A lysine stands where an edge strand of the target gives way to a helix, with two acidic side chains of the binder reaching toward it. The target is an Sm domain-containing protein from Saccharomycetaceae, and the binder is a nanobody. Nothing here is measured: all structures and binding effects are computational predictions.

Target sequence: MMENAVCLKLNDFIGCTLYVSLEKERSLQGTLVAIDAQCNLLLDHVYERTIIPTTTGNKKNDRSLGLVSVPKSSIKSIELKKARLNELTRLKQELLNDIV

Starting nanobody: QVQLVESGGGLVQAGGSLRLSCAASGSVPNLDVMGWYRQAPGKQRELVAAIILPAFANYADSVKGRFTISRGNAKNTVYLQMNSLSVEDTAVYYCAAEEEGDYIYIYPNGDWDYWGQGTQVTVSS

The two are predicted to dock like this:
């Protein structure tokens, strides 16, 4: 039995909350609003966490940012909630089925 | 305990093709993301391709258009079709996987739950 998987593209994640890991123990949480031609991300409602090592353990330093442009070269990883990915996949499959 | 087993490596002439396979065995949870990394002598391990079930594949720039990652009909099986091979593709290729969870990578950087032992790919000129 063949089951066709829907192929997602990076643009399909516009509107999603992404969790982006950067260099130097920095991470961002924000809503993807745009991607430029070099695949740099524009995130809005960004929350930044930085982990600072200390002699007694790691200290978390958090701050709220607004609109942030994230260079592709600075990105170590991008994650999203699995439930959101499943929803996007289902919606795209439904759109393709409606066209055909 | 999950064991990832690679196969399909070997020696091939430049311009040739190989197909790598990876299957998970043992006590097998759902594996949400599977992928291929490679490490050439004297270089750091690098992502080659990842497939995020059910729908998203990501490739290193150096392999786009030549390599294709795909899932197999069997659960927790992934393939890497490698075409137009060159000497620069010579490396140990590792299968990697991430166990099902609440979050999923769409751009992984190689910190995954499970790794295979690797399979050598050698491209001769």
């Amino acid at each position: 039995m063949m089951e066709n998987a829907v192929c997602l593209k990076l643009n399909d994640f516009i509107g999603c909350t992404l969790y982006v890991s950067l260099e130097k123990e920095r991470s961002l949480q924000g809503t993807l609003v745009a991607i430029d031609a070099q695949c740099n991300l524009l995130l809005d409602h960004v929350y930044e966490r930085t982990i600072i090592p200390t002699t007694t353990g790691n200290k978390k330093n958090d701050r709220s940012l607004g609109l942030v442009s994230v260079p592709k070269s600075s990105i170590k990883s991008i994650e999203l909630k699995k439930a959101r990915l499943n929803e996007l996949t289902r919606l795209k499959q439904e759109l393709l089925n409606d066209i055909v | 305990q999950v064991q990832l087993v690679e196969s399909g490596g070997g020696l091939v002439q430049a311009g040739g093709s190989l197909r790598l396979s990876c299957a998970a065995s043992g006590s097998v949870p759902n594996l949400d993301v599977m992928g291929w990394y490679r490490q050439a002598p004297g270089k750091q391990r690098e992502l080659v391709a990842a497939i995020i079930l059910p729908a998203f594949a990501n490739y290193a720039d150096s392999v786009k258009g030549r390599f294709t990652i795909s899932r197999g009909n069997a659960k927790n099986t992934v393939y890497l079709q490698m075409n137009s091979l060159s000497v620069e593709d010579t490396a140990v290729y590792y299968c990697a996987a991430e166990e099902e969870g609440d979050y999923i990578y769409i751009y992984p950087n190689g910190d995954w739950d499970y790794w295979g032992q690797g399979t050598q790919v050698t491209v001769s000129s």

Numbering runs sequentially along each chain, without an antibody scheme. The lysine is target Lys82, salt-bridged to binder Asp32 in CDR1 and Glu100 in CDR3. Further along, CDR3 forms backbone hydrogen bonds with target Ile78, Leu80 and Lys82, while CDR2 meets target Leu8, Lys9, Phe13 and Thr89. Each variant mutates the working design, the best nanobody so far, and is compared with it.

From what the model says, Ile104→Tyr/Asn109→Tyr in CDR3 likely diminishes binding. Ile104 rests against target Leu80 and Leu85, whereas Asn109 only grazes target Lys76 and Ser77. The variant cannot be placed reliably, so there are no new contacts to explain the loss, and neither mutation is kept.

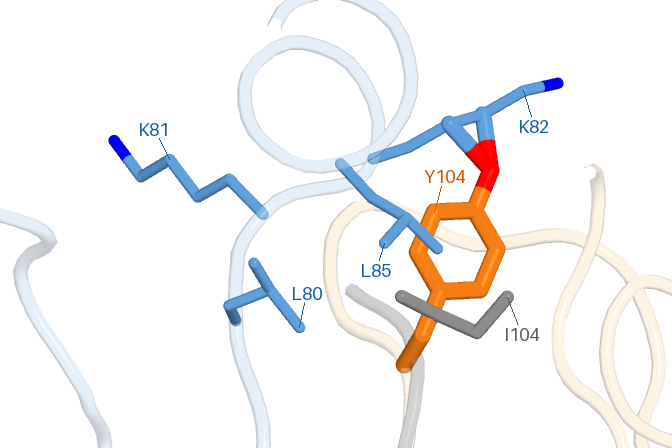
Ile104→Tyr, with the old side chain gray, the new one orange, and target Leu80, Lys81, Lys82 and Leu85 blue. The close-ups each come from a single predicted structure, whose polar contacts are dashed; a bond that most other predictions lack is treated as absent in the text.

Swapped into the working design, Asp32→Ser/Tyr103→Phe leaves predicted binding about the same and is not adopted. Serine gives up the salt bridge to target Lys82, while phenylalanine keeps the ring contacts with target Tyr19 and Lys81. Binder Glu100 and Ile104 close in on Lys82, and Tyr105 gains a hydrogen bond to target Glu79, which may compensate.

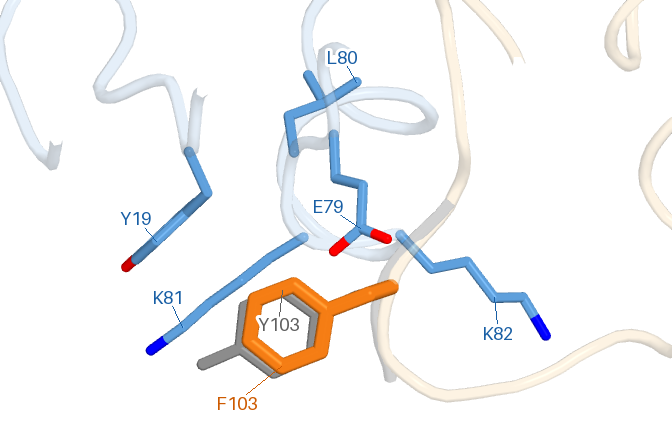
Tyr103→Phe beside target Tyr19, Glu79 and Lys81.

In the presence of Pro54→Asn, modelled binding appears greatly enhanced. The CDR2 proline leans on target Thr89; asparagine merely brushes target Asn4, Ala5 and Val6. The gains come from its neighbours: Ile51 meets target Val6, Leu53 meets target Leu85, and Ala55 adds a backbone hydrogen bond to target Cys7, although Ile106 leaves target Leu80. Removing the rigid proline ring plausibly lets the loop settle against the target. This becomes the working design.

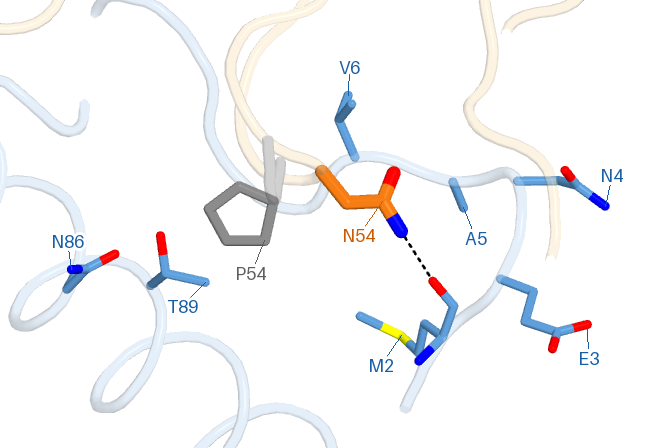
Pro54→Asn with target Asn4, Ala5, Val6 and Thr89.

According to the model, Glu100→Asp/Asn109→Glu likely diminishes binding sharply. Aspartate, one carbon shorter, loses the salt bridge to target Lys82, and Glu109 finds no lasting partner. Binder Tyr107 also slips from target Lys76 and Ser77. Keeping the charge without the reach may be insufficient, but either mutation could be responsible, and both are dropped.

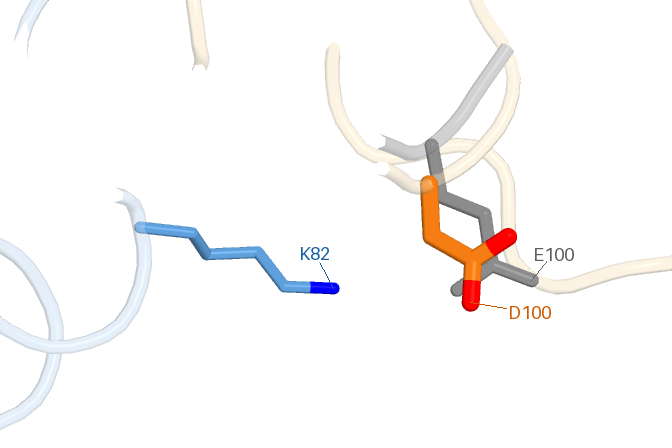
Glu100→Asp near target Lys82.

Introduced into the working design, Asp32→Thr/Phe56→Tyr impairs predicted binding. Threonine loses the salt bridge to target Lys82, while tyrosine covers the same target residues as phenylalanine: Leu8, Lys9, Leu10 and Phe13. Since the earlier serine variant tolerates losing that bridge, a hydroxyl on this largely nonpolar patch is a reasonable suspect, though it is not tested alone.

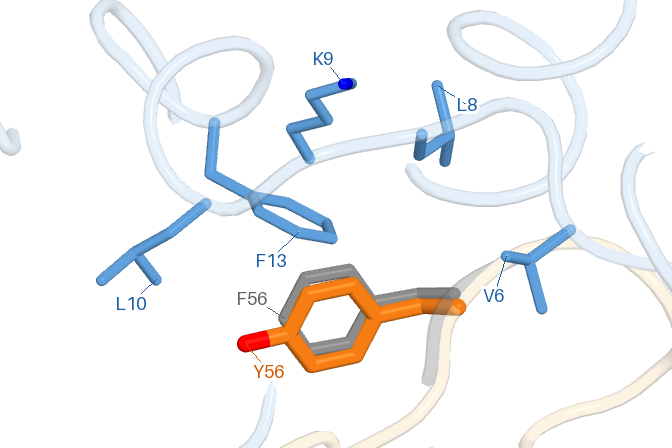
Phe56→Tyr against target Leu8, Lys9, Leu10 and Phe13.

With Ile52→Val/Ala55→Val present, computed binding appears enhanced. Position 52 stays at the fringe of target Leu85. Val55 retains alanine's backbone bonds to target Cys7 and Leu8, and extends its packing from target Leu8 and Thr89 to Cys7 and Leu85. The added methyl groups may fill space between the target's loop and helix, although the pair shares the credit. Both mutations are carried forward.

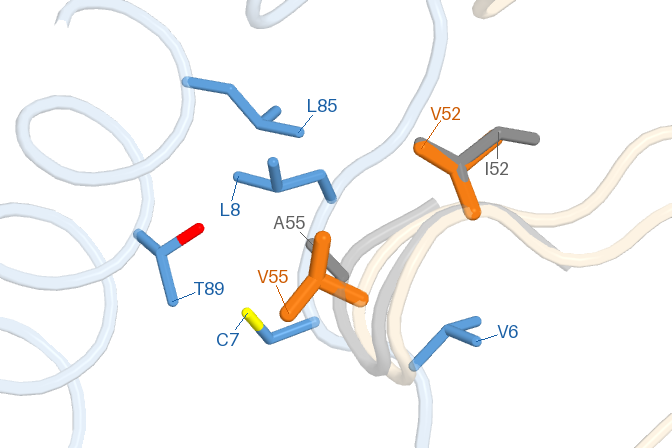
Ile52→Val/Ala55→Val among target Cys7, Leu8, Leu85 and Thr89.

The model suggests that Glu100→Lys greatly diminishes binding. Reversing the charge trades the salt bridge with target Lys82 for one with target Glu79, and binder Asp32 stops packing against Lys82. The two bridges are apparently not interchangeable, perhaps because the new one leaves a positive side chain near the target lysine. Glu100 stays.

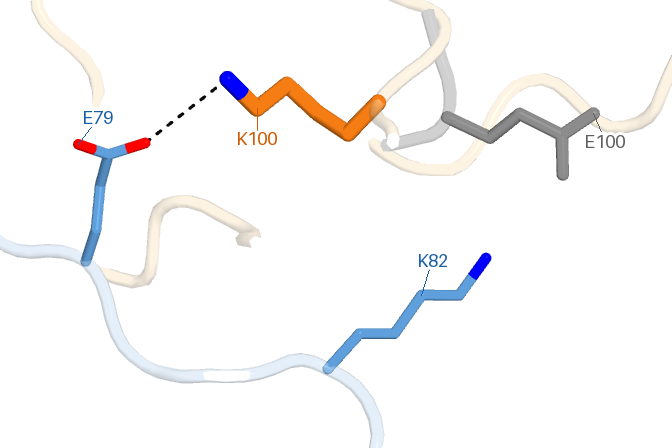
Glu100→Lys with target Glu79 and Lys82.

Placed in the working design, Leu53→Glu does not appreciably alter predicted binding. Glutamate lies against target Leu85 as leucine does, presumably using its methylene groups while its charge stays exposed. Elsewhere, binder Lys64 approaches the like-charged target Lys72 without an evident net cost. Leucine is retained.

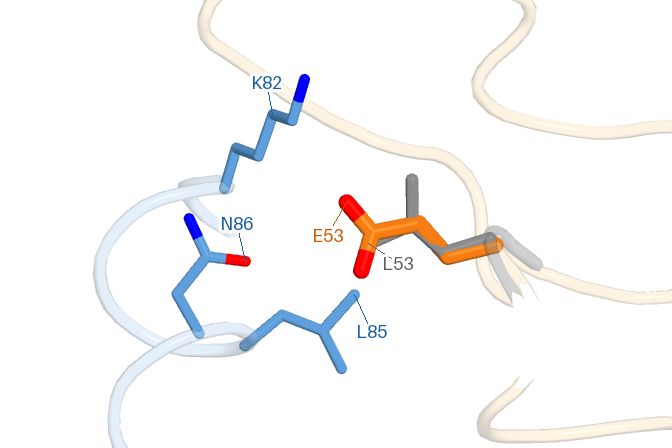
Leu53→Glu near target Lys82, Leu85 and Asn86.

In the presence of Tyr103→Trp/Ile104→Lys, modelled binding appears much diminished. Tryptophan adds target Glu79 and Leu80 to tyrosine's contacts, and lysine preserves isoleucine's backbone bond and its contacts with target Lys82 and Leu85. However, binder Val55 loses target Leu85, and binder Tyr107 and Asn109 lose target Ser77. A positive charge between a leucine and another lysine may cost more than the larger ring returns.

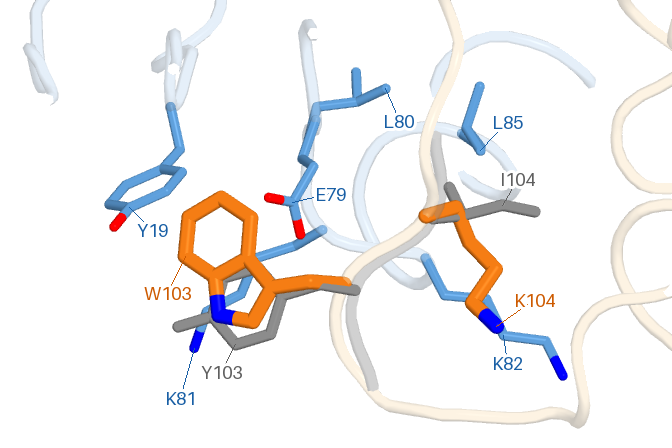
Tyr103→Trp/Ile104→Lys with target Tyr19, Leu80, Lys82 and Leu85.

From what the model says, Tyr107→Asp likely weakens binding severely. Tyrosine spans target Ile75, Lys76, Ser77 and Ile78 and pairs its backbone with Ile78. The aspartate variant has no dependable modelled arrangement, so it is only an inference that a short, charged group cannot replace this broad ring.

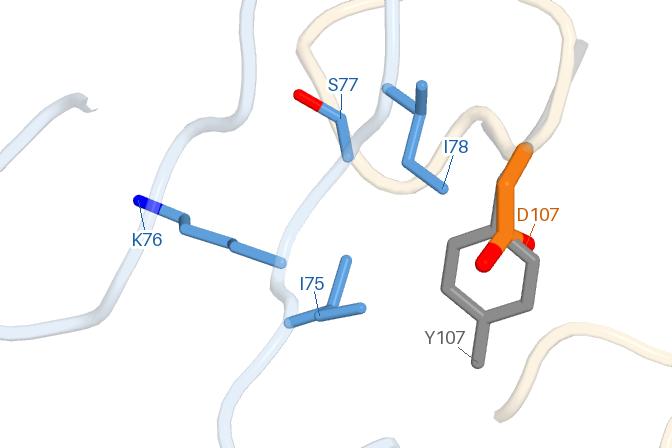
Tyr107→Asp beside target Ile75, Lys76, Ser77 and Ile78.

Swapped into the working design, Tyr103→Gln/Tyr107→Thr impairs computed binding. Glutamine keeps contact with target Tyr19 and Lys81, reaches Leu80 and hydrogen-bonds to Glu79. Threonine holds only target Ile78, leaving Ile75, Lys76 and Ser77 behind. That smaller footprint fits a preference for a ring at binder position 107, though glutamine may contribute. Both tyrosines stay.

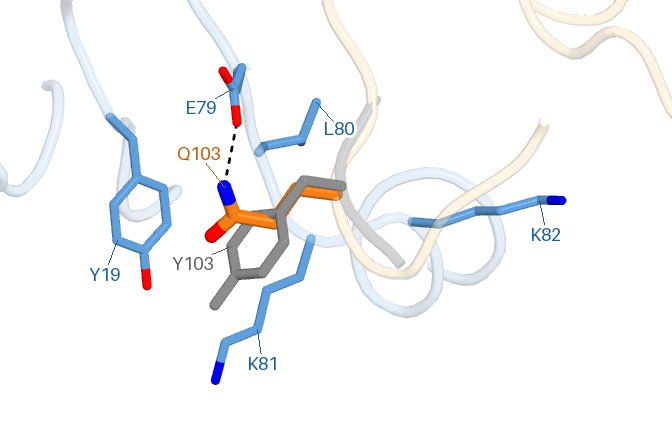
Tyr103→Gln with target Tyr19, Glu79, Leu80 and Lys81.

With Tyr107→Phe/Pro108→Ile in place, predicted binding appears enhanced. Phenylalanine still covers target Ile75, Lys76 and Ile78, and isoleucine takes over target Ser77, which proline hardly reaches. Binder Asn109 gains a backbone hydrogen bond with target Lys76. Replacing proline may let CDR3 pair further along the target strand, although the mutations are not separated. Both enter the working design.

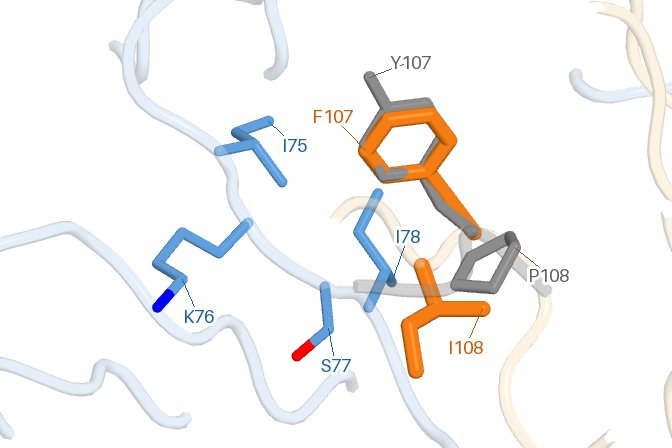
Tyr107→Phe/Pro108→Ile along target Ile75, Lys76, Ser77 and Ile78.

By the model's account, Tyr105→Phe likely has little effect on binding. Either ring lies over target Ser77 and Glu79, so the hydroxyl seems dispensable here. The working design keeps tyrosine.

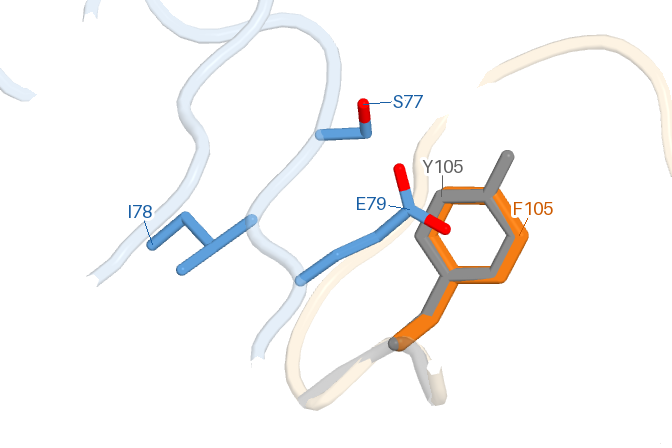
Tyr105→Phe over target Ser77, Ile78 and Glu79.

Introduced together, Ile104→Leu/Tyr105→Arg impairs predicted binding. Leucine keeps the backbone bond to target Leu80 but loses target Leu85. Arginine touches target Glu79 without forming a salt bridge, and both it and binder Ile108 lose target Ser77. Side-chain shape may matter more here than a nominally complementary charge, and the pair is set aside.

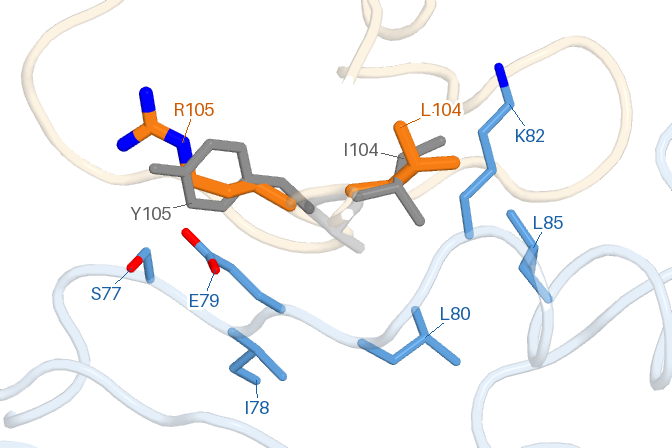
Ile104→Leu/Tyr105→Arg with target Ser77, Glu79, Lys82 and Leu85.

In the presence of Ile108→Lys, modelled binding appears unaffected. Lysine maintains the contact with target Ser77, and a new salt bridge between binder Arg19 and target Glu3 brings no clear benefit. Tolerance of such different side chains fits a mainly backbone role for this position. Isoleucine remains.

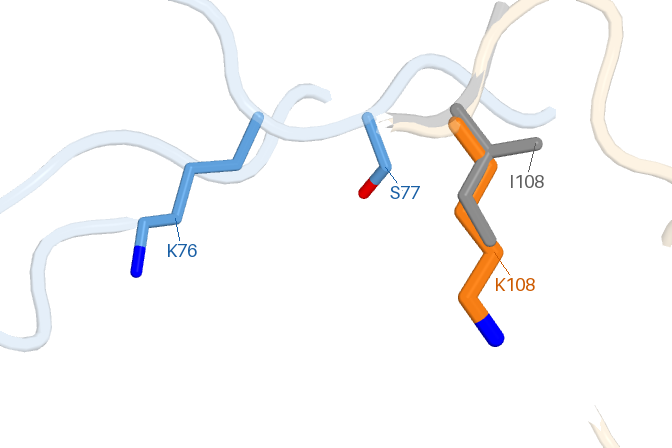
Ile108→Lys beside target Lys76 and Ser77.

The model indicates that Gly101→Ser/Ile108→Lys likely leaves binding unchanged. Serine, like glycine, only skims target Lys82, and Lys108 again rests on target Ser77. Because the lysine alone is neutral, the serine seems roughly neutral too. Neither is adopted.

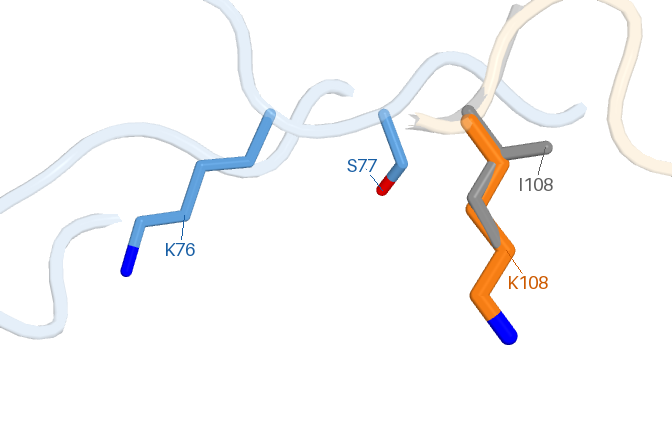
Ile108→Lys in the paired variant, with target Lys76 and Ser77.

Added to the working design, Leu53→Phe/Tyr105→His reduces computed binding. Leu53 by now sits at the edge of the target helix, whereas phenylalanine presses on target Lys82 and Leu85. Binder Val55 loses Leu85 and binder Ile104 loses Lys82, suggesting that the ring displaces useful contacts. Histidine hydrogen-bonds to target Glu79 but gives up target Ser77, so it may share the blame.

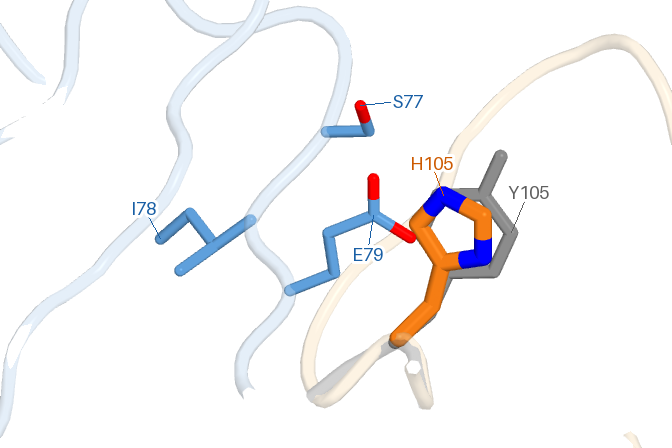
Tyr105→His over target Ser77, Ile78 and Glu79.

With Ile51→Val/Leu53→Tyr present, predicted binding appears diminished. The shorter valine no longer holds target Val6. Tyrosine moves onto target Lys82 and Leu85, and binder Val55 and Ile104 lose the same contacts as with phenylalanine. The repetition supports crowding by a ring at position 53, though neither ring is tested alone. The working design is unchanged.

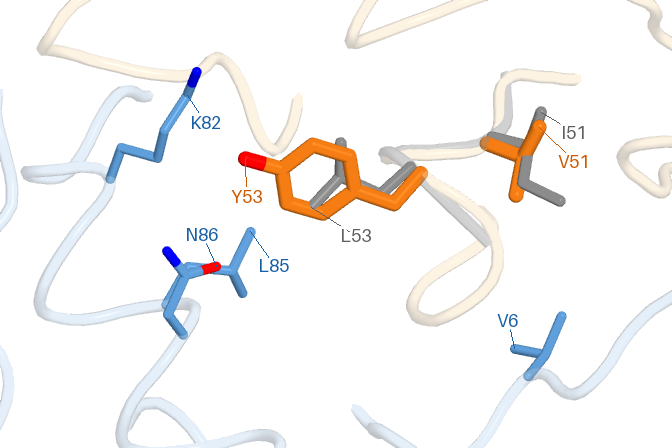
Ile51→Val/Leu53→Tyr with target Val6, Lys82, Leu85 and Asn86.

From what the model says, Leu53→Ser/Ile104→Tyr likely diminishes binding greatly. Serine makes no persistent contact, while tyrosine keeps isoleucine's backbone bond to target Leu80 and its packing against target Lys82 and Leu85. The contacts do not explain so large a loss. Every variant replacing Ile104 fares worse, however, which hints at a need for its particular shape.

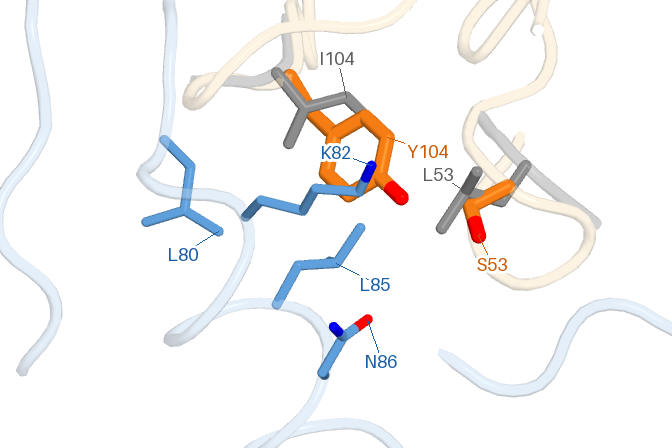
Leu53→Ser/Ile104→Tyr with target Leu80, Lys82, Leu85 and Asn86.

The best design overall carries Ile52→Val/Pro54→Asn/Ala55→Val/Tyr107→Phe/Pro108→Ile. It is predicted to bind far better than the start, and its interface is modelled with confidence.

Final nanobody: QVQLVESGGGLVQAGGSLRLSCAASGSVPNLDVMGWYRQAPGKQRELVAAIVLNVFANYADSVKGRFTISRGNAKNTVYLQMNSLSVEDTAVYYCAAEEEGDYIYIFINGDWDYWGQGTQVTVSS

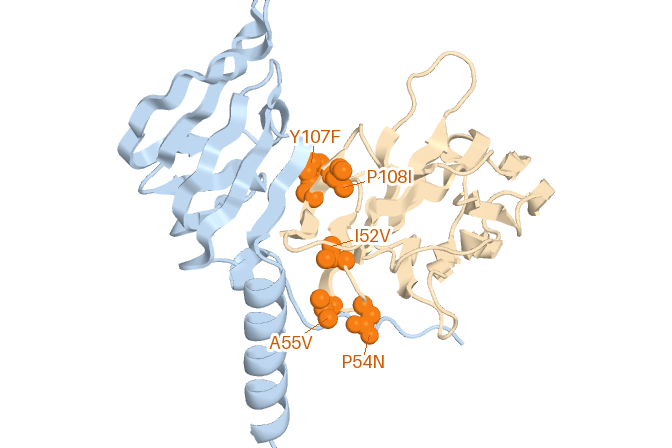
The final complex, with the target pale blue, the binder pale orange and side chains that differ from the start as orange spheres.

The predictions favor a binder whose CDR3 pairs with the target backbone from Lys76 to Lys82, through binder positions 102, 104, 106, 107 and 109. Along this stretch they favor isoleucine at 104 against target Lys82 and Leu85, and an aromatic ring at 107 over target Ile75, Lys76 and Ile78. Binder Ile106, never varied, rests on target Phe13 and Ile78. Tyrosine or phenylalanine serves at 103 and 105, and position 108 accepts isoleucine or lysine.

In CDR2, the favored combination is Ile51 against target Val6, asparagine at 54, valine at 55 between target Leu8 and Leu85, and phenylalanine at 56 on the patch around target Phe13. Binder Asp32 and Asp61 supply salt bridges to target Lys82 and Lys72, respectively, although the first seems expendable. Glutamate is preferred at binder position 100, even though its own bridge is not steady in the final model.

The clearest things to avoid in the binder are proline at 54, lysine at 100 and aspartate at 107. Paired mutations also argue, less directly, against replacing Ile104, putting rings at 53, adding a hydroxyl to Phe56 or keeping proline at 108. Overall, predicted binding benefits more from backbone pairing and well-fitted nonpolar side chains than from added bulk or charge.